The target was a DnaD domain protein from the Terrabacteria group, possibly a single domain of it: MEWYEQPYFHHRDWILSHLEEFQLSEKEILLILVLDFFNEHSQLISLSQLSQKLGESESEVEKQLSSLLEKGYLEIRSSKTGPVFDLKGLFLHDRQEVEIKSDLFSIFDQNFNRPLSSTELQKLSDWQKKYDVKVILWALREALINEKVSFPYIETCILSAYADSVKLKEILEDQR

The starting binder was a nanobody: EVQLVESGGGLVQAGGSLRLSCVASGIKISIFFGAWYRQPPGNERDWVATILGENTYLADSVKGRFTVSRDNAKNTLYLQMNSLEPEDTATYYCWDLKYGIWGQGTLVTVSS

Here is the predicted structure of the unmutated complex.
């Protein structure tokens, strides 16, 4: 599972935070956001839906799709339910594991829907010194899945992972 | 109700050619962004070709042998298949972006 496929990762926040790294027009940006939204909600993609959502003609939507394909930001993949308009080209290549580690505080901040307290920031800093970042992120994922996003629950998940060597090994290997 | 109907499949010897057609029935629609997929026996559907406006895109396994085209006046998407190989044996499906729908499929069998 790639880093951008993790449930703690907010695609549209990330896309908007990195717009300057892409060569995208305003129309292309809006199309990317709508495609990502449809992909997240398992919506079938059609020109009629995209045209209606974007307020643009089908011809204009087709031009923007062609542009994203040519730029490599969009890829069409197969699935049993039809073609998937995959945006992985936005996330691939120039991301390093080190950058994800340095963004740990940002990832937590984005997922709590409120500012972190000074106590919480200190605790996160302490965890980063004591635990592997992959385990910390795994624990955040568990909290999001179970709708229990809190530092006490996340810490319980971290400790449970270190108590189980098989689970620990799987966690450290899944995030390659 | 909008339906896509594939035709032109059949039995052909290796090295032969077939032309598949995909026609929208029930209403006049334009296929501006269409795709061909195939499902080999016992396998998942695989992407074959895409047409977007004037641009075409082909899977590596069919480049140089297959061509995708569209006739908007006839509301029809085509797949020209040349130099067919037994590995091309599959049910071929068209997909239309306008409504996000599949056709029923047409069987292509390539014998050695």
């Amino acid at each position: 599972m790639e880093w951008y496929e993790q449930p703690y990762f907010h695609h549209r926040d990330w896309i908007l935070s990195h717009l300057e790294e892409f060569q995208l027009s305003e129309k292309e940006i809006l199309l990317i956001l709508v495609l990502d939204f449809f992909n997240e909600h398992s919506q079938l993609i059609s020109l009629s839906q995209l045209s209606q959502k974007l307020g643009e003609s089908e011809s204009e939507v087709e031009k923007q799709l062609s542009s994203l394909l040519e730029k490599g930001y969009l890829e069409i993949r197969s699935s049993k339910t039809g073609p998937v308009f995959d945006l992985k080209g936005l996330f691939l290549h120039d991301r390093q594991e080190v950058e994800i580690k340095s963004d740990l505080f940002s990832i937590f901040d984005q997922n709590f829907n409120r500012p972190l307290s000074s106590t919480e920031l200190q605790k996160l800093s302490d965890w980063q010194k004591k635990y592997d970042v992959k385990v910390i992120l795994w624990a955040l994922r568990e909290a999001l899945i179970n709708e229990k996003v809190s530092f006490p629950y996340i810490e319980t998940c971290i400790l449970s992972a270190y108590a189980d060597s098989v689970k620990l090994k799987e966690i450290l290997e899944d995030q390659r | 109700e909008v339906q896509l109907v594939e035709s032109g499949g059949g039995l052909v010897q290796a090295g032969g050619s077939l032309r598949l057609s995909c026609v929208a029935s029930g209403i006049k629609i334009s296929i501006f962004f269409g795709a061909w997929y195939r499902q080999p026996p016992g396998n998942e559907r695989d992407w074959v070709a895409t047409i977007l406006g004037e641009n075409t895109y082909l899977a590596d396994s069919v480049k140089g042998r297959f061509t995708v085209s569209r006739d908007n006046a006839k509301n029809t998407l085509y797949l020209q298949m040349n130099s067919l190989e037994p590995e091309d044996t599959a049910t071929y499906y068209c997909w239309d972006l306008k409504y996000g729908i599949w056709g029923q499929g047409t069987l292509v069998t390539v014998s050695s």

The target's site combined a helical surface, including Leu47, Ser48, the acidic Glu58 and Glu62, and Ser66, with strands carrying the hydrophobic Ile76, Pro83 and Phe85. Residues are numbered sequentially along each chain, without an antibody numbering scheme. All structures were computed, and the effects on binding are predictions drawn from them that no experiment has checked.

The first candidate carried L97Y in the binder's CDR3, and its predicted affinity was lower than that of the start. The swap replaced an aliphatic side chain with a larger aromatic one. Neither version could be placed reliably on the target, so there were no trustworthy contacts to explain the drop.

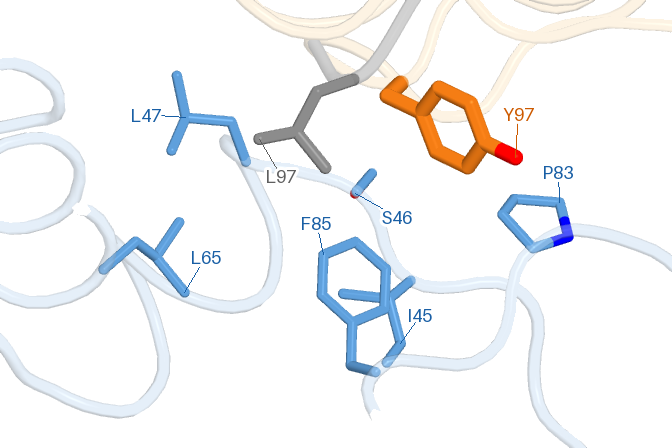
L97Y is shown with the old side chain in gray, the new one in orange, and target residues including Leu47, Pro83 and Phe85 in blue. Each close-up shows one of several predicted models, with close polar atoms joined by dashes; a bond that most other predictions lack is treated as absent in the text.

The next candidate combined F32M and F33P in CDR1 with Y57A in CDR2, and it was expected to hurt binding. It removed three aromatic rings and introduced a backbone-restricting proline. The binding mode remained uncertain, and no single swap could be blamed.

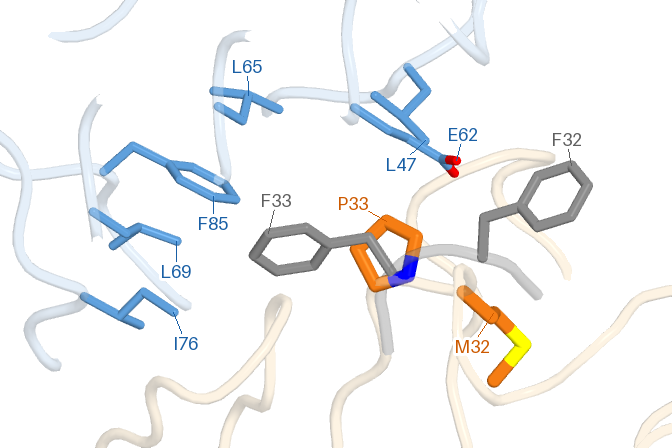
F33P and F32M are shown with target residues including Leu47, Glu62, Leu65 and Phe85.

With N55F in CDR2, predicted affinity again fell below that of the start. A small polar amide became a hydrophobic ring, but without a dependable pose the cause stayed open.

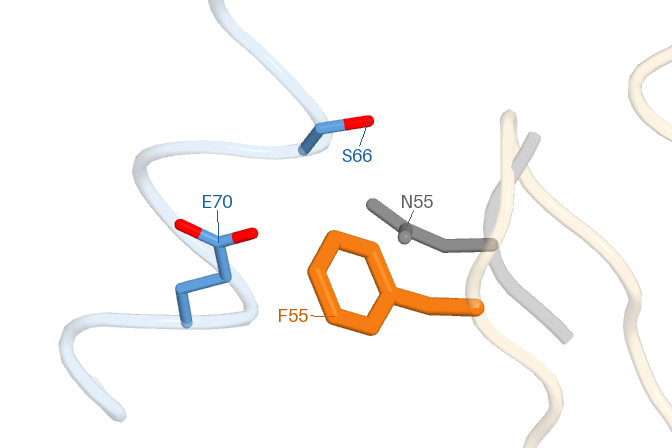
N55F is shown with the target's Ser66 and Glu70.

Y57R, L97F and G100R came together and were also expected to hurt. They added positive charge to CDR2 and CDR3 and an aromatic ring at binder position 97, yet the nanobody still had no clear placement to interpret. The start remained the best design so far.

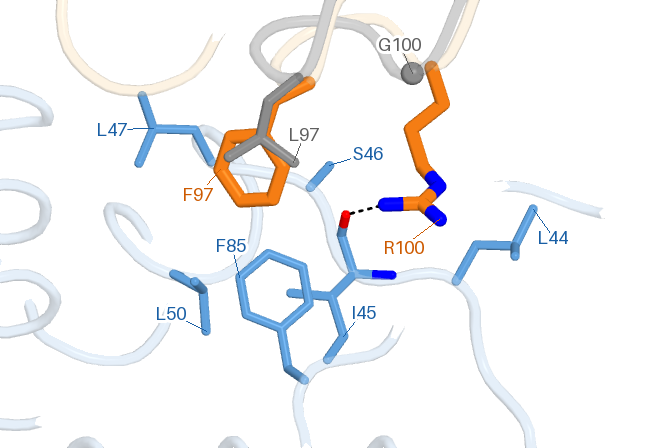
L97F and G100R are shown with target residues including Leu44, Leu47 and Phe85, with the old binder laid onto the new pose.

The combination of F32R, L52I and L97Y gave a far higher predicted affinity. Where there had been no reliable pose, there was now a defined interface. The binder's Arg32 lay against the target's Glu62 and formed a salt bridge with it, while Ile52 in CDR2 pressed on the same glutamate. The binder's Tyr97 rested on the target's Pro83 and Phe85, and its backbone hydrogen-bonded to that of target Leu47.

A positive charge facing an acidic helix and a ring facing a hydrophobic strand made chemical sense, although the credit belonged to the three swaps jointly. L97Y alone had been unfavorable, a reminder that a swap can fail in isolation and still belong to a useful combination. All three were carried forward.

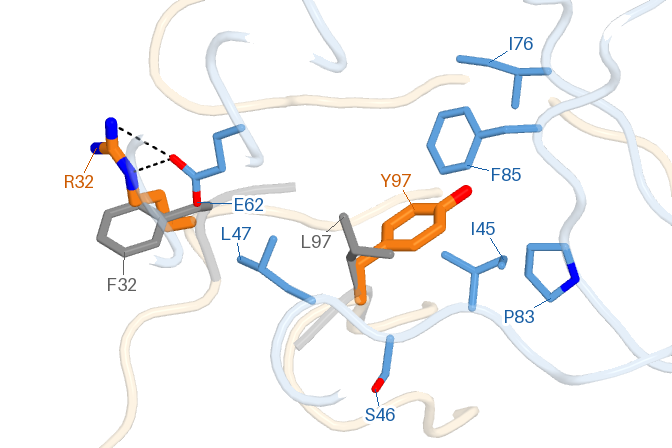
L97Y and F32R are shown with target residues including Leu47, Glu62, Pro83 and Phe85.

On this new background, N55S left predicted affinity about the same. The binder's Asn55 had only grazed the target's Ser66, and serine made similarly faint contact with Ser66 and nearby Glu70. Either small, neutral, polar side chain seemed acceptable here, and asparagine stayed.

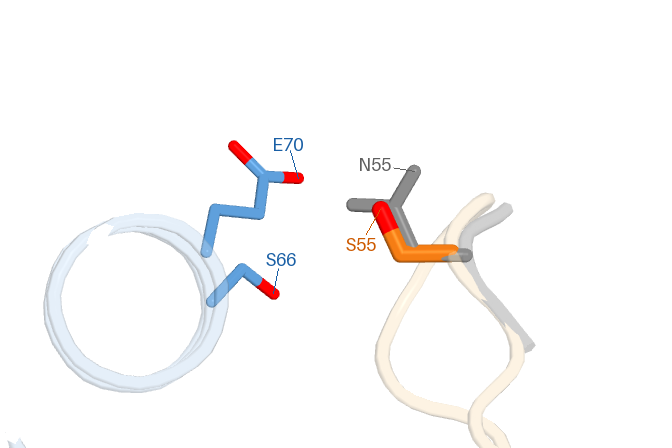
N55S is shown with the target's Ser66 and Glu70.

F33S, in CDR1, was expected to help. The binder's Phe33 had nestled against the target's Leu47, Leu65 and Phe85, whereas Ser33 gave up that packing and hydrogen-bonded to target Glu62. Other binder residues adjusted: Ile52 gained contact with the target's Phe85, and Tyr97 gained packing on target Leu47 while losing it on Pro83.

Removing a ring from a hydrophobic patch would often be costly. Here it was plausibly affordable because neighbors took over some of the packing while the target's glutamate gained another polar partner. This candidate became the best design so far.

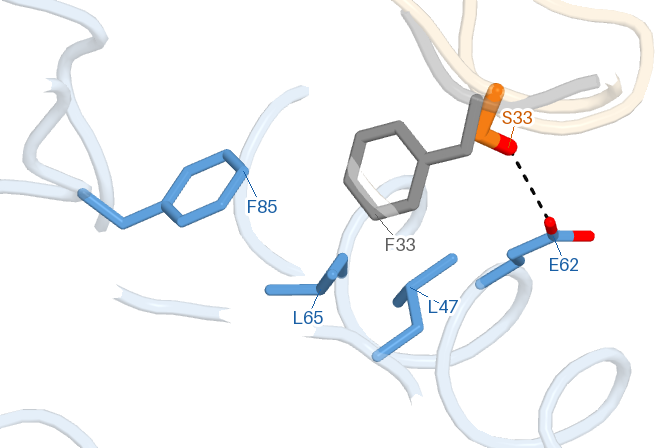
F33S is shown with the target's Leu47, Glu62, Leu65 and Phe85.

I29E, also in CDR1, made essentially no difference to predicted binding. Neither isoleucine nor glutamate kept a steady contact with the target, which probably explained why such a large chemical change was tolerated. Elsewhere, the binder's framework Tyr37 gained a hydrogen bond to the backbone of target Arg77, with no evident benefit. The swap was not kept.

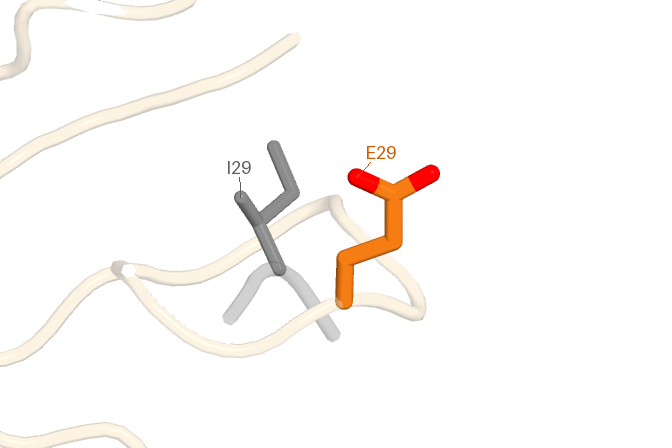
I29E is shown with no target residue close enough to be drawn.

For K98H in CDR3, predicted affinity held level. The binder's Lys98 had used its backbone to hydrogen-bond with the target's Ser48, and its side chain to lie along target Glu58 in a salt bridge. Histidine preserved the backbone bonds and the packing, with a hydrogen bond to Glu58 in place of the bridge. That appeared to be an even trade, and lysine was retained.

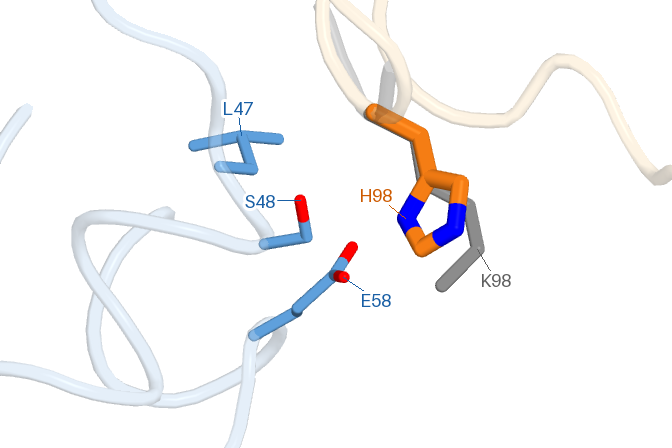
K98H is shown with the target's Leu47, Ser48 and Glu58.

N55D was expected to hurt binding severely. In the best design so far, the binder's Asn55 now hydrogen-bonded to the target's Ser66. Aspartate held no lasting contact, and the pose shifted. Since aspartate is about the size of asparagine, and serine had been tolerated earlier, charge was the likely problem: this stretch of the target already carried the acidic Glu62 and Glu70. The candidate was dropped.

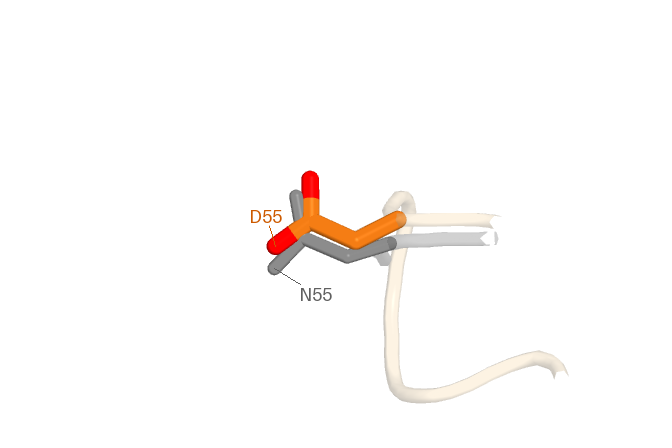
N55D is shown with the old binder laid onto the new pose and no target residue near enough to be drawn.

With Y99N in CDR3, modeled affinity was about unchanged. Asparagine, like the tyrosine before it, merely brushed the target's Ser46 and Ser48, suggesting that the ring had contributed little. The bond from binder Tyr37 to the backbone of target Arg77 appeared again, but the swap was not adopted.

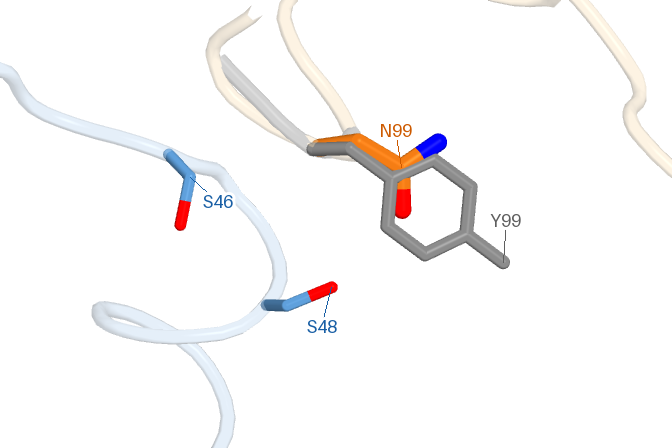
Y99N is shown with the target's Ser46 and Ser48.

At the same position, Y99R raised predicted affinity. Tyrosine had skimmed the target's Ser46 and Ser48, and arginine skimmed only Ser46. The binder's Trp95 lost its packing on target Leu44, while binder Tyr37 gained its bond to target Arg77. That bond had also appeared in candidates that brought no improvement, so the contacts did not explain this gain. Y99R was carried forward.

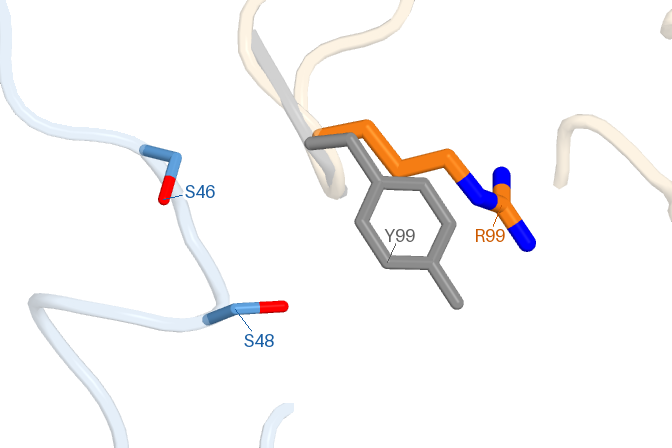
Y99R is shown with the target's Ser46 and Ser48.

W95F, in CDR3, lowered predicted affinity. The binder's Trp95 had sat against the target's Pro83. Phenylalanine kept that contact and reached target Leu44, and the binder's Trp102 gained packing on target Gly82. Touching more residues was evidently no guarantee of improvement. Perhaps the broader tryptophan ring covered the proline better, though the contacts alone did not settle it. Tryptophan stayed.

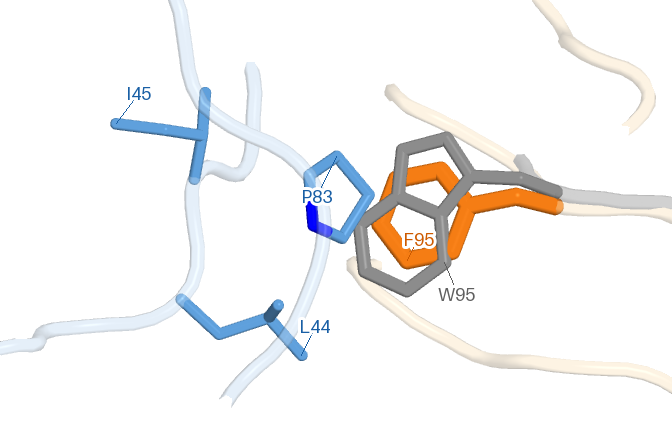
W95F is shown with the target's Leu44, Ile45 and Pro83.

A candidate carrying R32E, I52L and Y57R had a far lower predicted affinity. Beforehand, binder Arg32 had formed the salt bridge to target Glu62, and binder Ile52 had leaned on Glu62 and Phe85. The binder's Tyr57 had hydrogen-bonded to the target's Ser66 while covering Leu69 and Ile76. Afterward, the nanobody could no longer be placed with confidence.

Reversing the charge opposite a glutamate could well have caused repulsion, but altered side-chain branching or the loss of the tyrosine ring might also have mattered. Their effects could not be separated, and none of these swaps was kept.

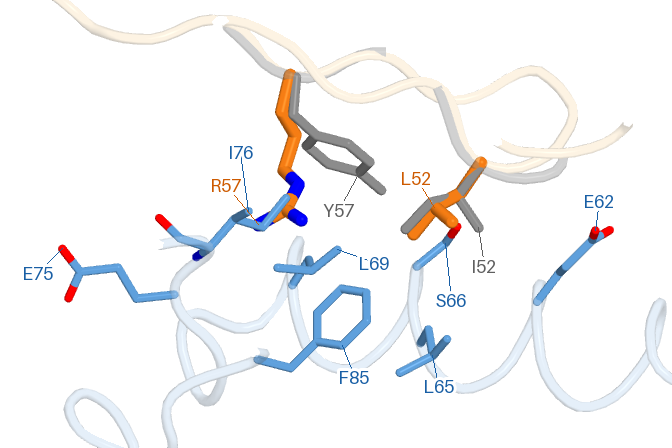
I52L and Y57R are shown with target residues including Glu62, Ser66, Leu69 and Ile76, with the variant laid onto the earlier design's pose.

S33G was expected to hurt a great deal. The binder's Ser33 had hydrogen-bonded to the target's Glu62, and with glycine the binding mode became uncertain. The lost bond was probably only part of the reason, since phenylalanine had supported a defined pose without it. Glycine may also have loosened CDR1 or left a gap at the interface. Serine remained.

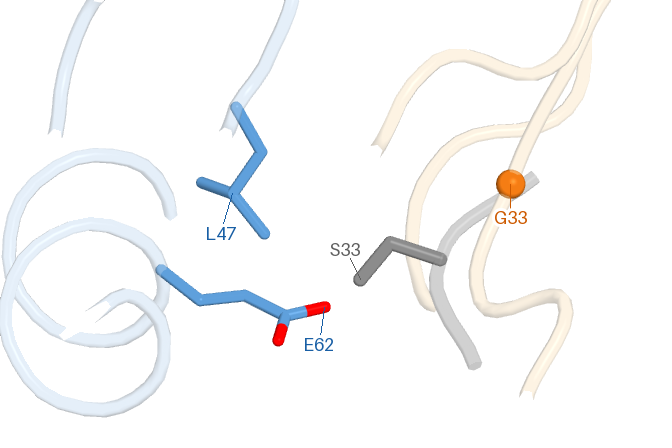
S33G is shown with the target's Leu47 and Glu62.

K98S had no appreciable effect on predicted affinity. Serine lost lysine's packing and salt bridge with the target's Glu58 but hydrogen-bonded to it instead, and the backbone-to-backbone bond with target Ser48 survived. Together with the histidine result, this suggested that backbone pairing and a polar partner for the glutamate were sufficient. The best design so far kept its lysine.

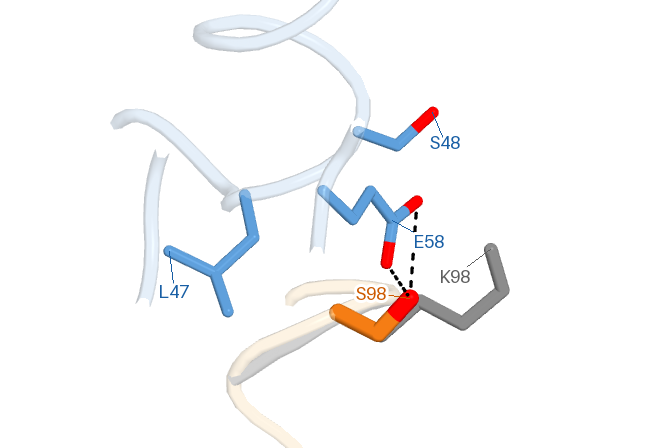
K98S is shown with the target's Leu47, Ser48 and Glu58.

The best design overall carried F32R, F33S, L52I, L97Y and Y99R, with a confidently modeled interface and a far higher predicted affinity than the start.

Its sequence was: EVQLVESGGGLVQAGGSLRLSCVASGIKISIRSGAWYRQPPGNERDWVATIIGENTYLADSVKGRFTVSRDNAKNTLYLQMNSLEPEDTATYYCWDYKRGIWGQGTLVTVSS

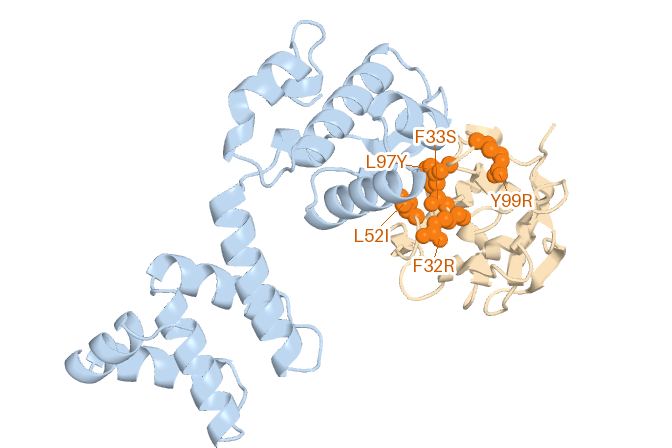
The whole final complex is shown with the target in pale blue, the binder in pale orange, and the side chains that differ from the start as orange spheres.

Against the target's helices, the predictions favored a binder organized around Glu62, with a positive arginine at binder position 32, a small hydrogen-bonding serine at 33, and a hydrophobic isoleucine at 52 that also reached target Phe85. Of these, only position 33 was tested alone. Near the target's Ser66, they favored a neutral polar residue at binder position 55, alongside Tyr57, which supplied both a hydrogen bond and aromatic packing.

In CDR3, the favored design set Trp95 against the target's Pro83 and Tyr97 against its Leu47 and Phe85, while the backbones of binder residues 97 and 98 paired with target Leu47 and Ser48. Binder position 98 accepted several polar side chains, and 99 preferred arginine for reasons that remained unclear. The binder's Tyr37, Arg45, Trp47, Thr50 and Trp102 completed the contact with the strands but were never varied.

The predictions argued against aspartate at binder position 55, glycine at 33, shrinking Trp95 to phenylalanine, and the combination that reversed the charge at 32 while replacing Ile52 and Tyr57. Overall, they favored positive or neutral polar groups facing the target's acidic helix, and substantial hydrophobic side chains covering its strands.